The starting design is a 77-residue helical minibinder, modelled with its second and third helices lying against a chorismate mutase from Chloracidobacterium.

Target sequence: MTLHEYRRLIDETDAQLLALLNRRAELVIAIAHLKHAQGLPVHIPAREMEVLTQVIASNTGPLDDQAVRRLFESIIAESRRLEHRVLGTPEDTPAASHEGR

Starting design: SEAIRRGRKIIREILQDLLEAGYEEEDDFEYYAYKNFLELMLEARSKGIITKAQHRELLKYFKEALKEYKKKWRALQ

A model of the two together, with the target as the first chain:
């Protein structure tokens, strides 16, 4: 397989990855609206940590666990920004909420 | 196995310590429970103490133990 063929496969894989990320974002938005309508807290740091724990336990490689952690921390952070944007609430200050432990 | 037995013991010690820490919110208790568990698992994996299969088994055990300790936490409120 040539370099051009591998680059084409990466481009196709990236398109699928982007579609899945936006599908996830649609679900995040839908859940944020449901919780807001029910008077439940939208930002749930314990759920975010549960998500990280589950994806790392399920990791089969070749990405190592720290790479998976960093990627999903970024996905979760962007999901948080999206939730605040669609609900019109201020973003949390990331340094203050959970640094005490 | 010995790794599983020790992992289960440490999980309960973590949960008991967090229960005694006296968090005012269940979300904070649960957040630190998952965070401490994840850190334990990452360290154990990097040192070769547990396999990937044992990691998944300990996650199942942790989730069940966490349910028990959330009930204990609620009872203290």
């Amino acid at each position: 397989m040539t370099l051009h063929e591998y680059r084409r496969l990466i481009d196709e894989t990236d398109a699928q990855l982007l579609a899945l990320l936006n599908r996830r974002a649609e679900l995040v938005i839908a859940i944020a609206h449901l919780k807001h309508a029910q008077g439940l807290p939208v930002h749930i740091p314990a759920r975010e940590m549960e998500v990280l724990t589950q994806v790392i336990a399920s990791n089969t490689g070749p990405l190592d666990d720290q790479a998976v952690r960093r990627l999903f921390e970024s996905i979760i952070a962007e999901s948080r920004r999206l939730e605040h944007r669609v609900l019109g609430t201020p973003e949390d200050t990331p340094a203050a909420s959970h640094e005490g432990r | 196995s010995e790794a599983i037995r020790r992992g289960r013991k440490i999980i309960r010690e973590i949960l008991q310590d967090l229960l005694e820490a006296g968090y005012e919110e269940e979300d904070d208790f649960e957040y630190y429970a998952y965070k401490n568990f994840l850190e334990l698992m990452l360290e154990a994996r990097s040192k070769g103490i547990i396999t990937k299969a044992q990691h998944r088994e300990l996650l199942k055990y942790f989730k069940e133990a966490l349910k028990e300790y959330k009930k204990k936490w609620r009872a203290l409120q």

Binder helix 2 runs along a target helix, setting Y31, Y34, F37 and L38 against a largely nonpolar strip formed by the target's P45, A46, M49, T53 and I56. From helix 3, binder H55 rests on target I56 and A57. Salt bridges join binder R45 to target D65 and binder K63 to target E50. Every structure here is a prediction, and every effect on binding is computed from those structures rather than measured. Each variant is compared with the baseline, the best design so far.

What happens if helix 2 takes two larger side chains, D27E and Y34W?

Result: Predicted binding is reduced. Binder E27 keeps the hydrogen bond to the backbone of target A46, and W34 covers target M49, E50 and T53 as the tyrosine does. Farther off, binder K63 trades its salt bridge for a hydrogen bond to target Q54, and binder R56 leaves target A57. The added bulk may shift the fit, though either change could be responsible.

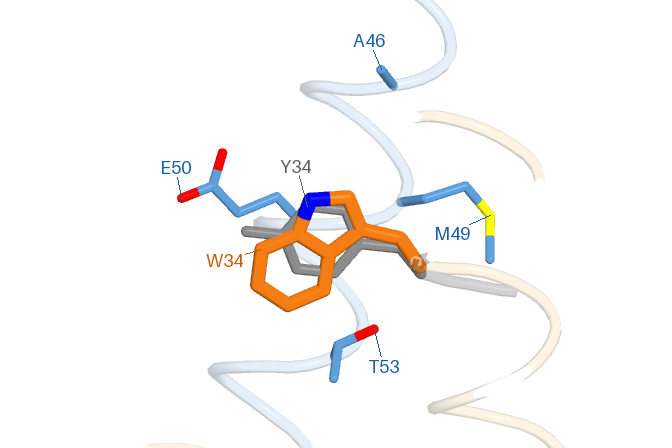
Y34W beside target A46, M49, E50 and T53, with the old side chain gray, the new one orange and the target's residues blue. In every panel, a dashed line is a polar contact in that particular model; the text follows the consensus of the predictions, so the two can differ.

How about D28S in helix 2 together with H55W in helix 3?

Result: This variant is predicted to bind better and becomes the baseline. Binder D28 only grazes target H98, and serine makes no lasting contact. W55 sits on target I56 and A57 like the histidine, and its larger ring plausibly covers that nonpolar patch more fully, although the two changes cannot be separated. The gain comes despite losing the bridge from binder R45 to target D65.

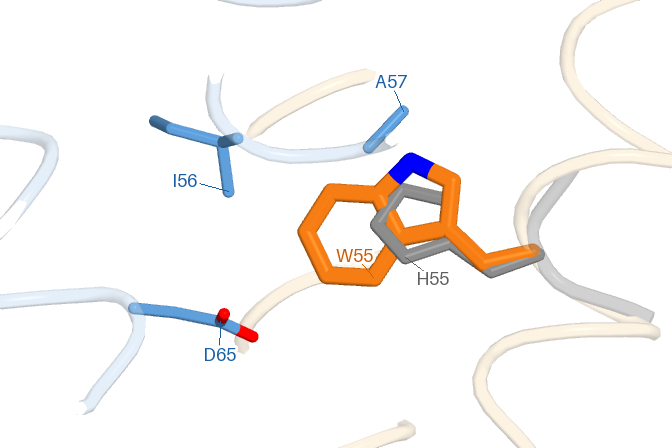
H55W with target I56, A57 and D65.

Suppose two arginines are replaced, through R8K in helix 1 and R56Q in helix 3?

Result: Predicted binding is essentially unchanged, so the baseline stays. Binder position 8 has no stable contact either way. Q56 still lies against target A57 and adds a hydrogen bond to its backbone, a reminder that an extra bond need not bring a net gain.

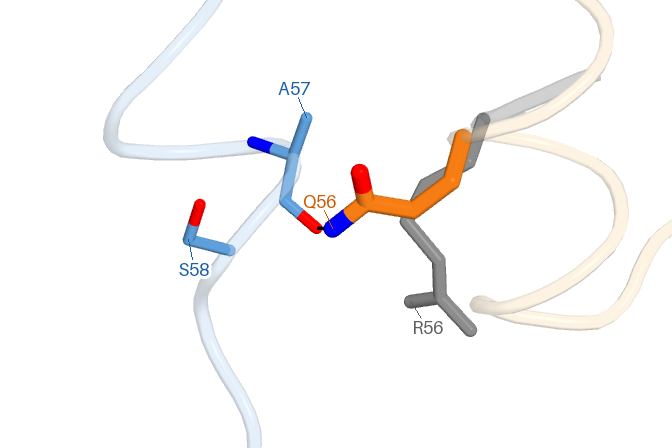
R56Q with target A57 and S58.

What do D27A in helix 2 and K52T in helix 3 do together?

Result: The pair is predicted to be strongly deleterious, and the binder can no longer be placed reliably. In the baseline, binder D27 hydrogen-bonds to the backbone of target A46, while binder K52 bonds to the backbone of target I56 and pairs with target D65. Shortening both probably removes polar anchors at opposite ends of the interface.

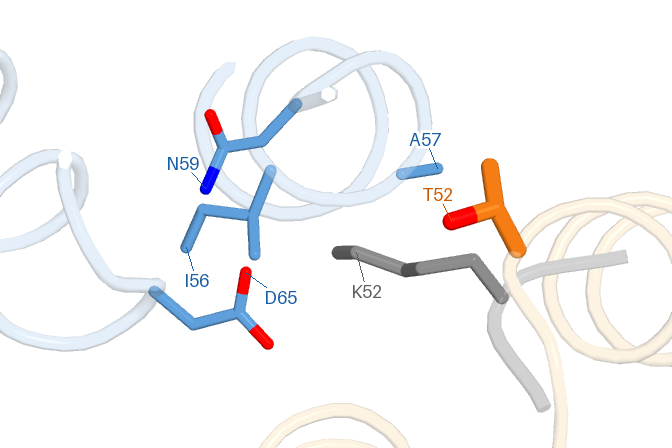
K52T with target I56, A57, N59 and D65.

What if two tyrosines of helix 2 become isoleucines, Y31I and Y34I?

Result: Predicted binding is greatly reduced, with no dependable pose. In the baseline, binder Y31 covers target P45, A46 and M49 and hydrogen-bonds to target E99, while binder Y34 covers target M49, E50 and T53. Isoleucine is hydrophobic, but presumably lacks the reach and broad face that these rings supply.

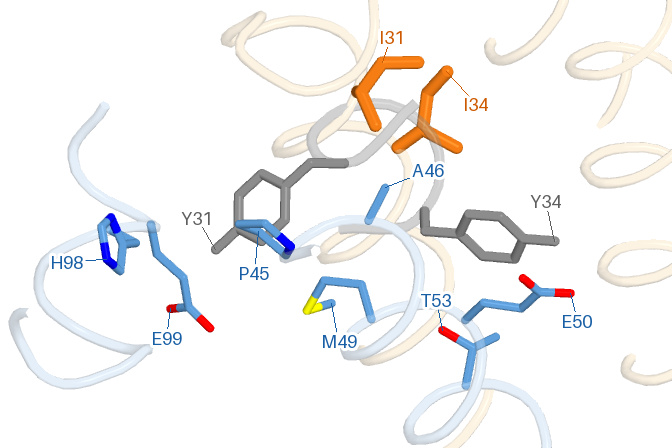
Y31I and Y34I laid onto the earlier design's pose, with target P45, A46, M49, E50 and T53.

How does an aromatic ring fare in helix 3, with K52Y alone?

Result: The variant is predicted to bind worse. The tyrosine touches and hydrogen-bonds to target N59 and D65, but gives up lysine's salt bridge and its bond to the backbone of target I56. Binder D27 and L38 also lose their contacts. A flexible, positive side chain seems better matched to this acidic site.

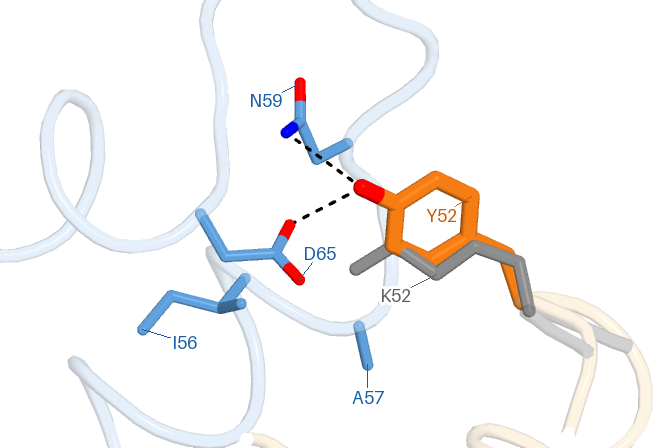
K52Y with target I56, A57, N59 and D65.

What should we expect from L40F in helix 2?

Result: The change is predicted to be deleterious. Neither side chain holds a contact with the target. Elsewhere, binder R45 regains target D65 and binder L59 settles on target T53, while binder D27 and R56 lose packing against target A46 and A57, respectively. These mixed shifts offer no clear explanation.

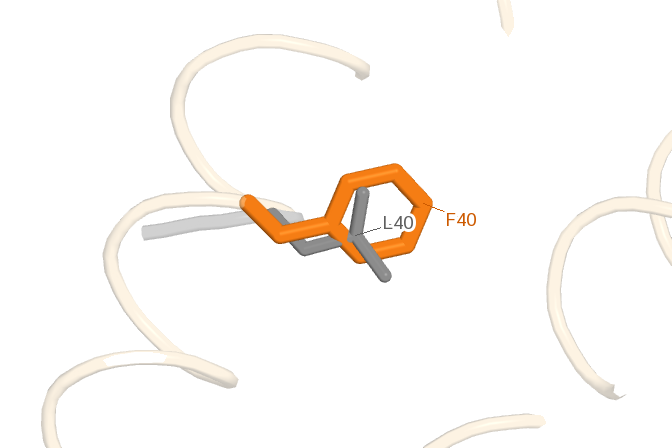
L40F, with no target residue close enough to draw.

And if one ring replaces another in helix 2, as in Y34H?

Result: Predicted binding is reduced. Histidine still meets target M49 and E50 but no longer reaches T53. The smaller, more polar ring probably covers this strip less well than tyrosine.

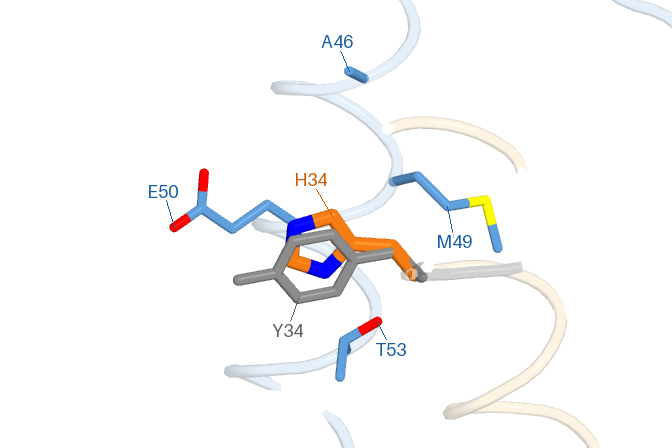
Y34H with target A46, M49, E50 and T53.

What comes of pairing E39V in helix 2 with L59Q in helix 3?

Result: This variant is predicted to bind much worse. Binder position 39 has no regular target partner before or after. L59 lightly brushes target T53 and A57, whereas glutamine hydrogen-bonds to target Q54, and binder R56 slips off target A57. The contacts hardly account for so large a loss, though valine's low helix propensity might contribute.

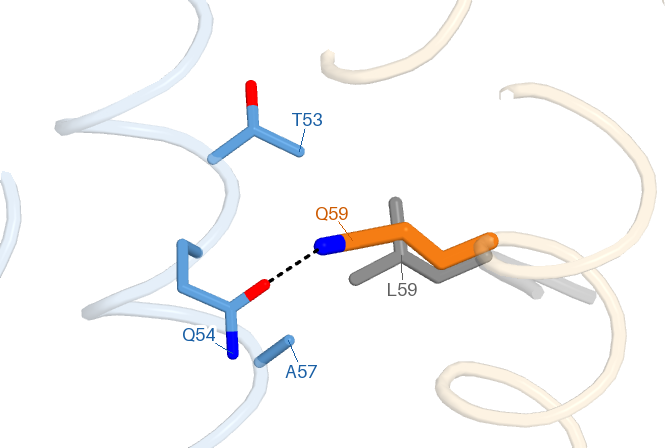
L59Q with target T53, Q54 and A57.

Where does L40Y in helix 2 lead when joined by W55H in helix 3?

Result: Together they are predicted to be deleterious. Binder position 40 still makes no stable contact. Histidine at 55 keeps target A57 but loses I56, while the bridge from binder R45 to target D65 returns. Thinner cover of the nonpolar patch is a reasonable explanation, but L40Y may share the blame.

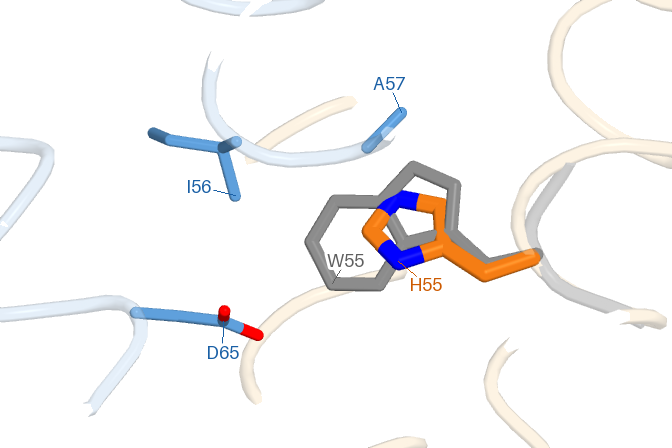
W55H with target I56, A57 and D65.

What if K35N in helix 2 and R56L in helix 3 each neutralize a positive charge?

Result: Predicted binding is reduced. Binder N35 still rests on target M49, and L56 on target A57, just as their predecessors do. With the same partners retained, the contacts leave the cause open.

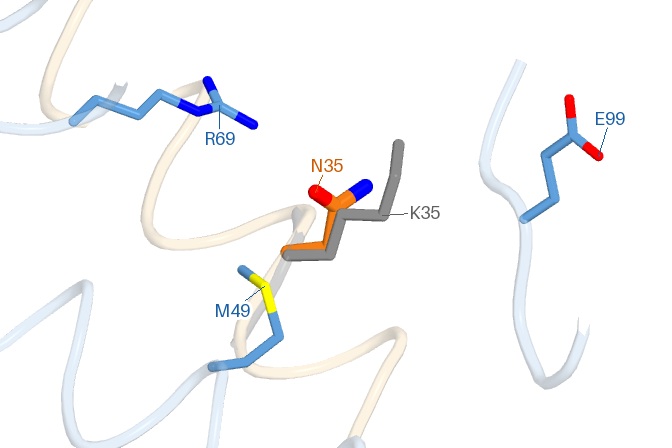
K35N with target M49, R69 and E99.

How does the design respond to R45H in helix 2?

Result: Predicted binding is greatly improved, and this variant becomes the baseline, carrying D28S and H55W along. Arginine and histidine both only skim target D65, but binder W55 now lies against that residue too. The shorter side chain may let the tryptophan settle closer. The gain belongs to R45H, although one added contact explains it only in part.

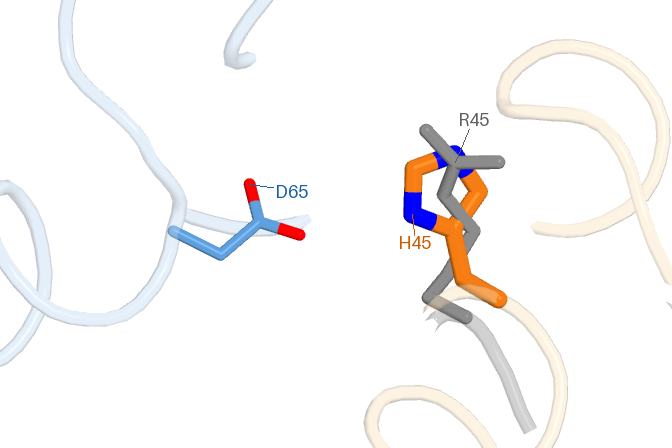
R45H with target D65.

What does a negative charge in helix 2 do, introduced by N36D?

Result: The change is predicted to be neutral and is not kept. Asparagine has no lasting partner, whereas aspartate forms a salt bridge with target R101. Binder Y23, Y34 and L38 also gain contacts, with target R101, E50 and M49, respectively. The cost of stripping water from charged groups may offset these additions.

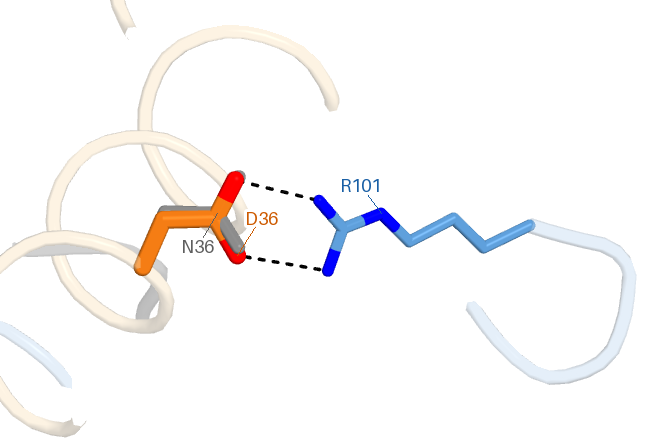
N36D with target R101.

And a charge reversal in helix 3, K71E?

Result: Predicted binding is about unchanged, and the baseline stands. Neither lysine nor glutamate engages the target steadily, which probably explains the tolerance.

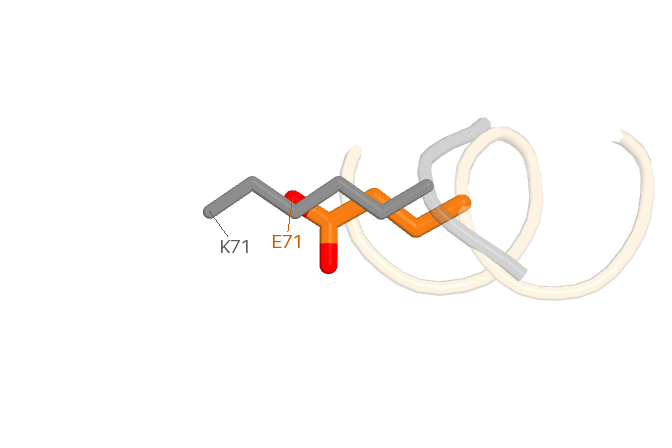
K71E, with no target residue near enough to show.

What follows when helix 3 takes both K52R and W55H?

Result: The variant is predicted to bind worse. Arginine preserves lysine's bonds to the backbone of target I56 and N59 and its bridge to D65, and also touches target A57. Histidine keeps target I56 and A57 but loses D65, and binder D27 loses packing on target A46. Suspicion falls on the smaller ring, though neither change is tested alone.

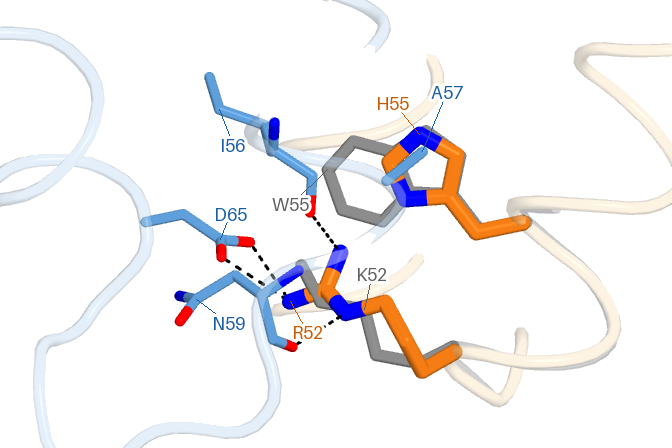
K52R and W55H with target I56, A57, N59 and D65.

How does glutamine serve in helix 2, with Y31Q?

Result: This change is predicted to be deleterious. Glutamine retains target P45 and A46 but loses the tyrosine's contacts with target M49 and H98. The ring's value appears to lie in spanning all of these at once.

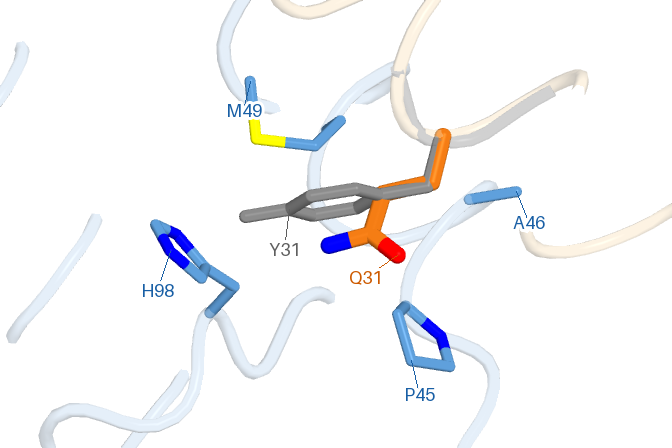
Y31Q with target P45, A46, M49 and H98.

What is the effect of K52G in helix 3?

Result: Predicted binding is reduced. Glycine just grazes target A57, and lysine's hydrogen bonds and salt bridge disappear. New contacts from binder L42, H45 and R56 to target R69, D65 and A57, respectively, apparently do not compensate. This again suggests a need for a long, positive side chain, and glycine may also loosen the helix.

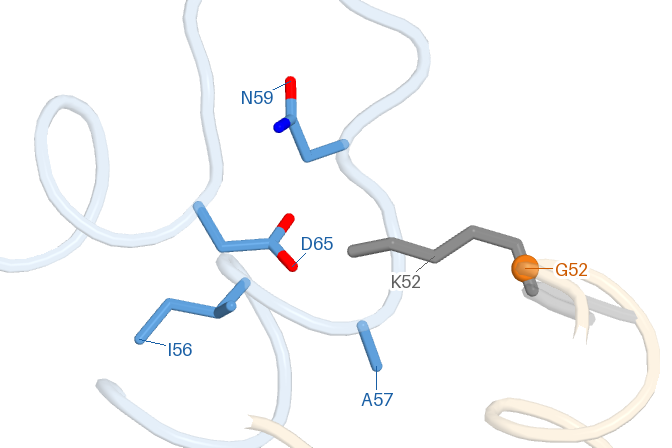
K52G with target I56, A57, N59 and D65.

Suppose helix 2 swaps one positive residue for another, K35R?

Result: The swap is predicted to be neutral, so lysine stays. Both side chains lean on target M49, plausibly through their similar hydrocarbon stems.

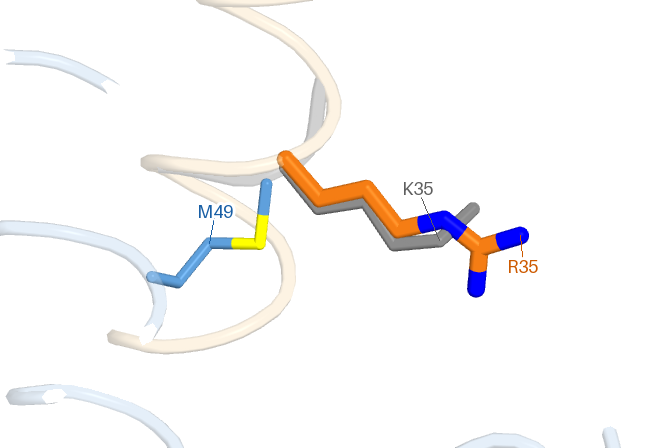
K35R with target M49.

What happens when L40F in helix 2 is combined with W55H in helix 3?

Result: This variant is predicted to bind far worse. F40 has no stable target contact, histidine loses tryptophan's contact with target D65, and binder K52 loses its bond to the backbone of target N59, although binder L59 gains target T53. Since L40F alone is predicted to be deleterious on an earlier baseline, both changes may contribute.

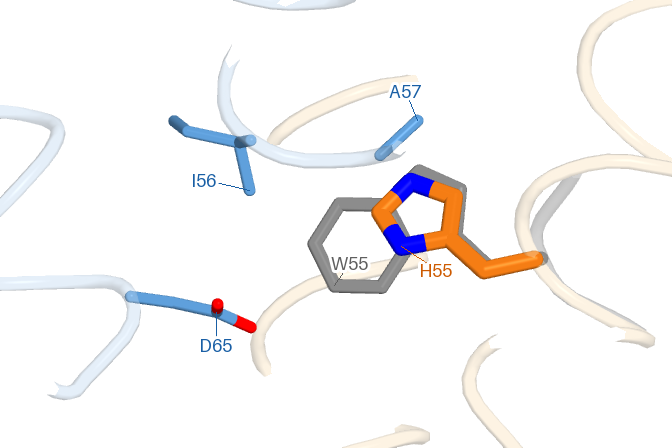
W55H with target I56, A57 and D65.

The best design overall carries D28S, R45H and H55W. Its interface is modelled with confidence, and it is predicted to bind far better than the starting design.

Final design: SEAIRRGRKIIREILQDLLEAGYEEEDSFEYYAYKNFLELMLEAHSKGIITKAQWRELLKYFKEALKEYKKKWRALQ

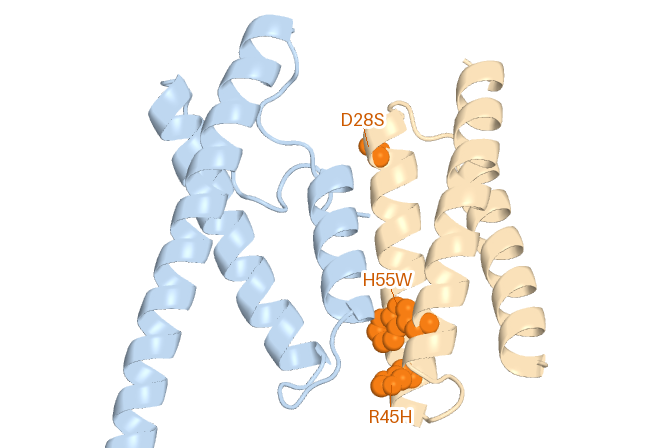
The whole final complex, with the target pale blue, the binder pale orange and the side chains changed by D28S, R45H and H55W as orange spheres.

So what does this target want from a binder? On helix 2, the predictions favor tyrosines at binder positions 31 and 34, spread over target P45, A46, M49 and T53, with D27 bonding to the backbone of target A46 and lysine or arginine at 35 against target M49. On helix 3, they favor a long, positive residue at 52 that reaches both target D65 and the nearby backbone. They also favor tryptophan at 55 over target I56 and A57, although that evidence comes entirely from paired changes. At binder position 45, histidine is strongly preferred to arginine.

The predictions argue against smaller side chains at binder positions 31 and 34, uncharged ones at 52 and aromatic ones at 40, even though that last position makes no steady contact with the target. They also give little reason to add hydrogen bonds or salt bridges for their own sake, since several appear here without any predicted gain.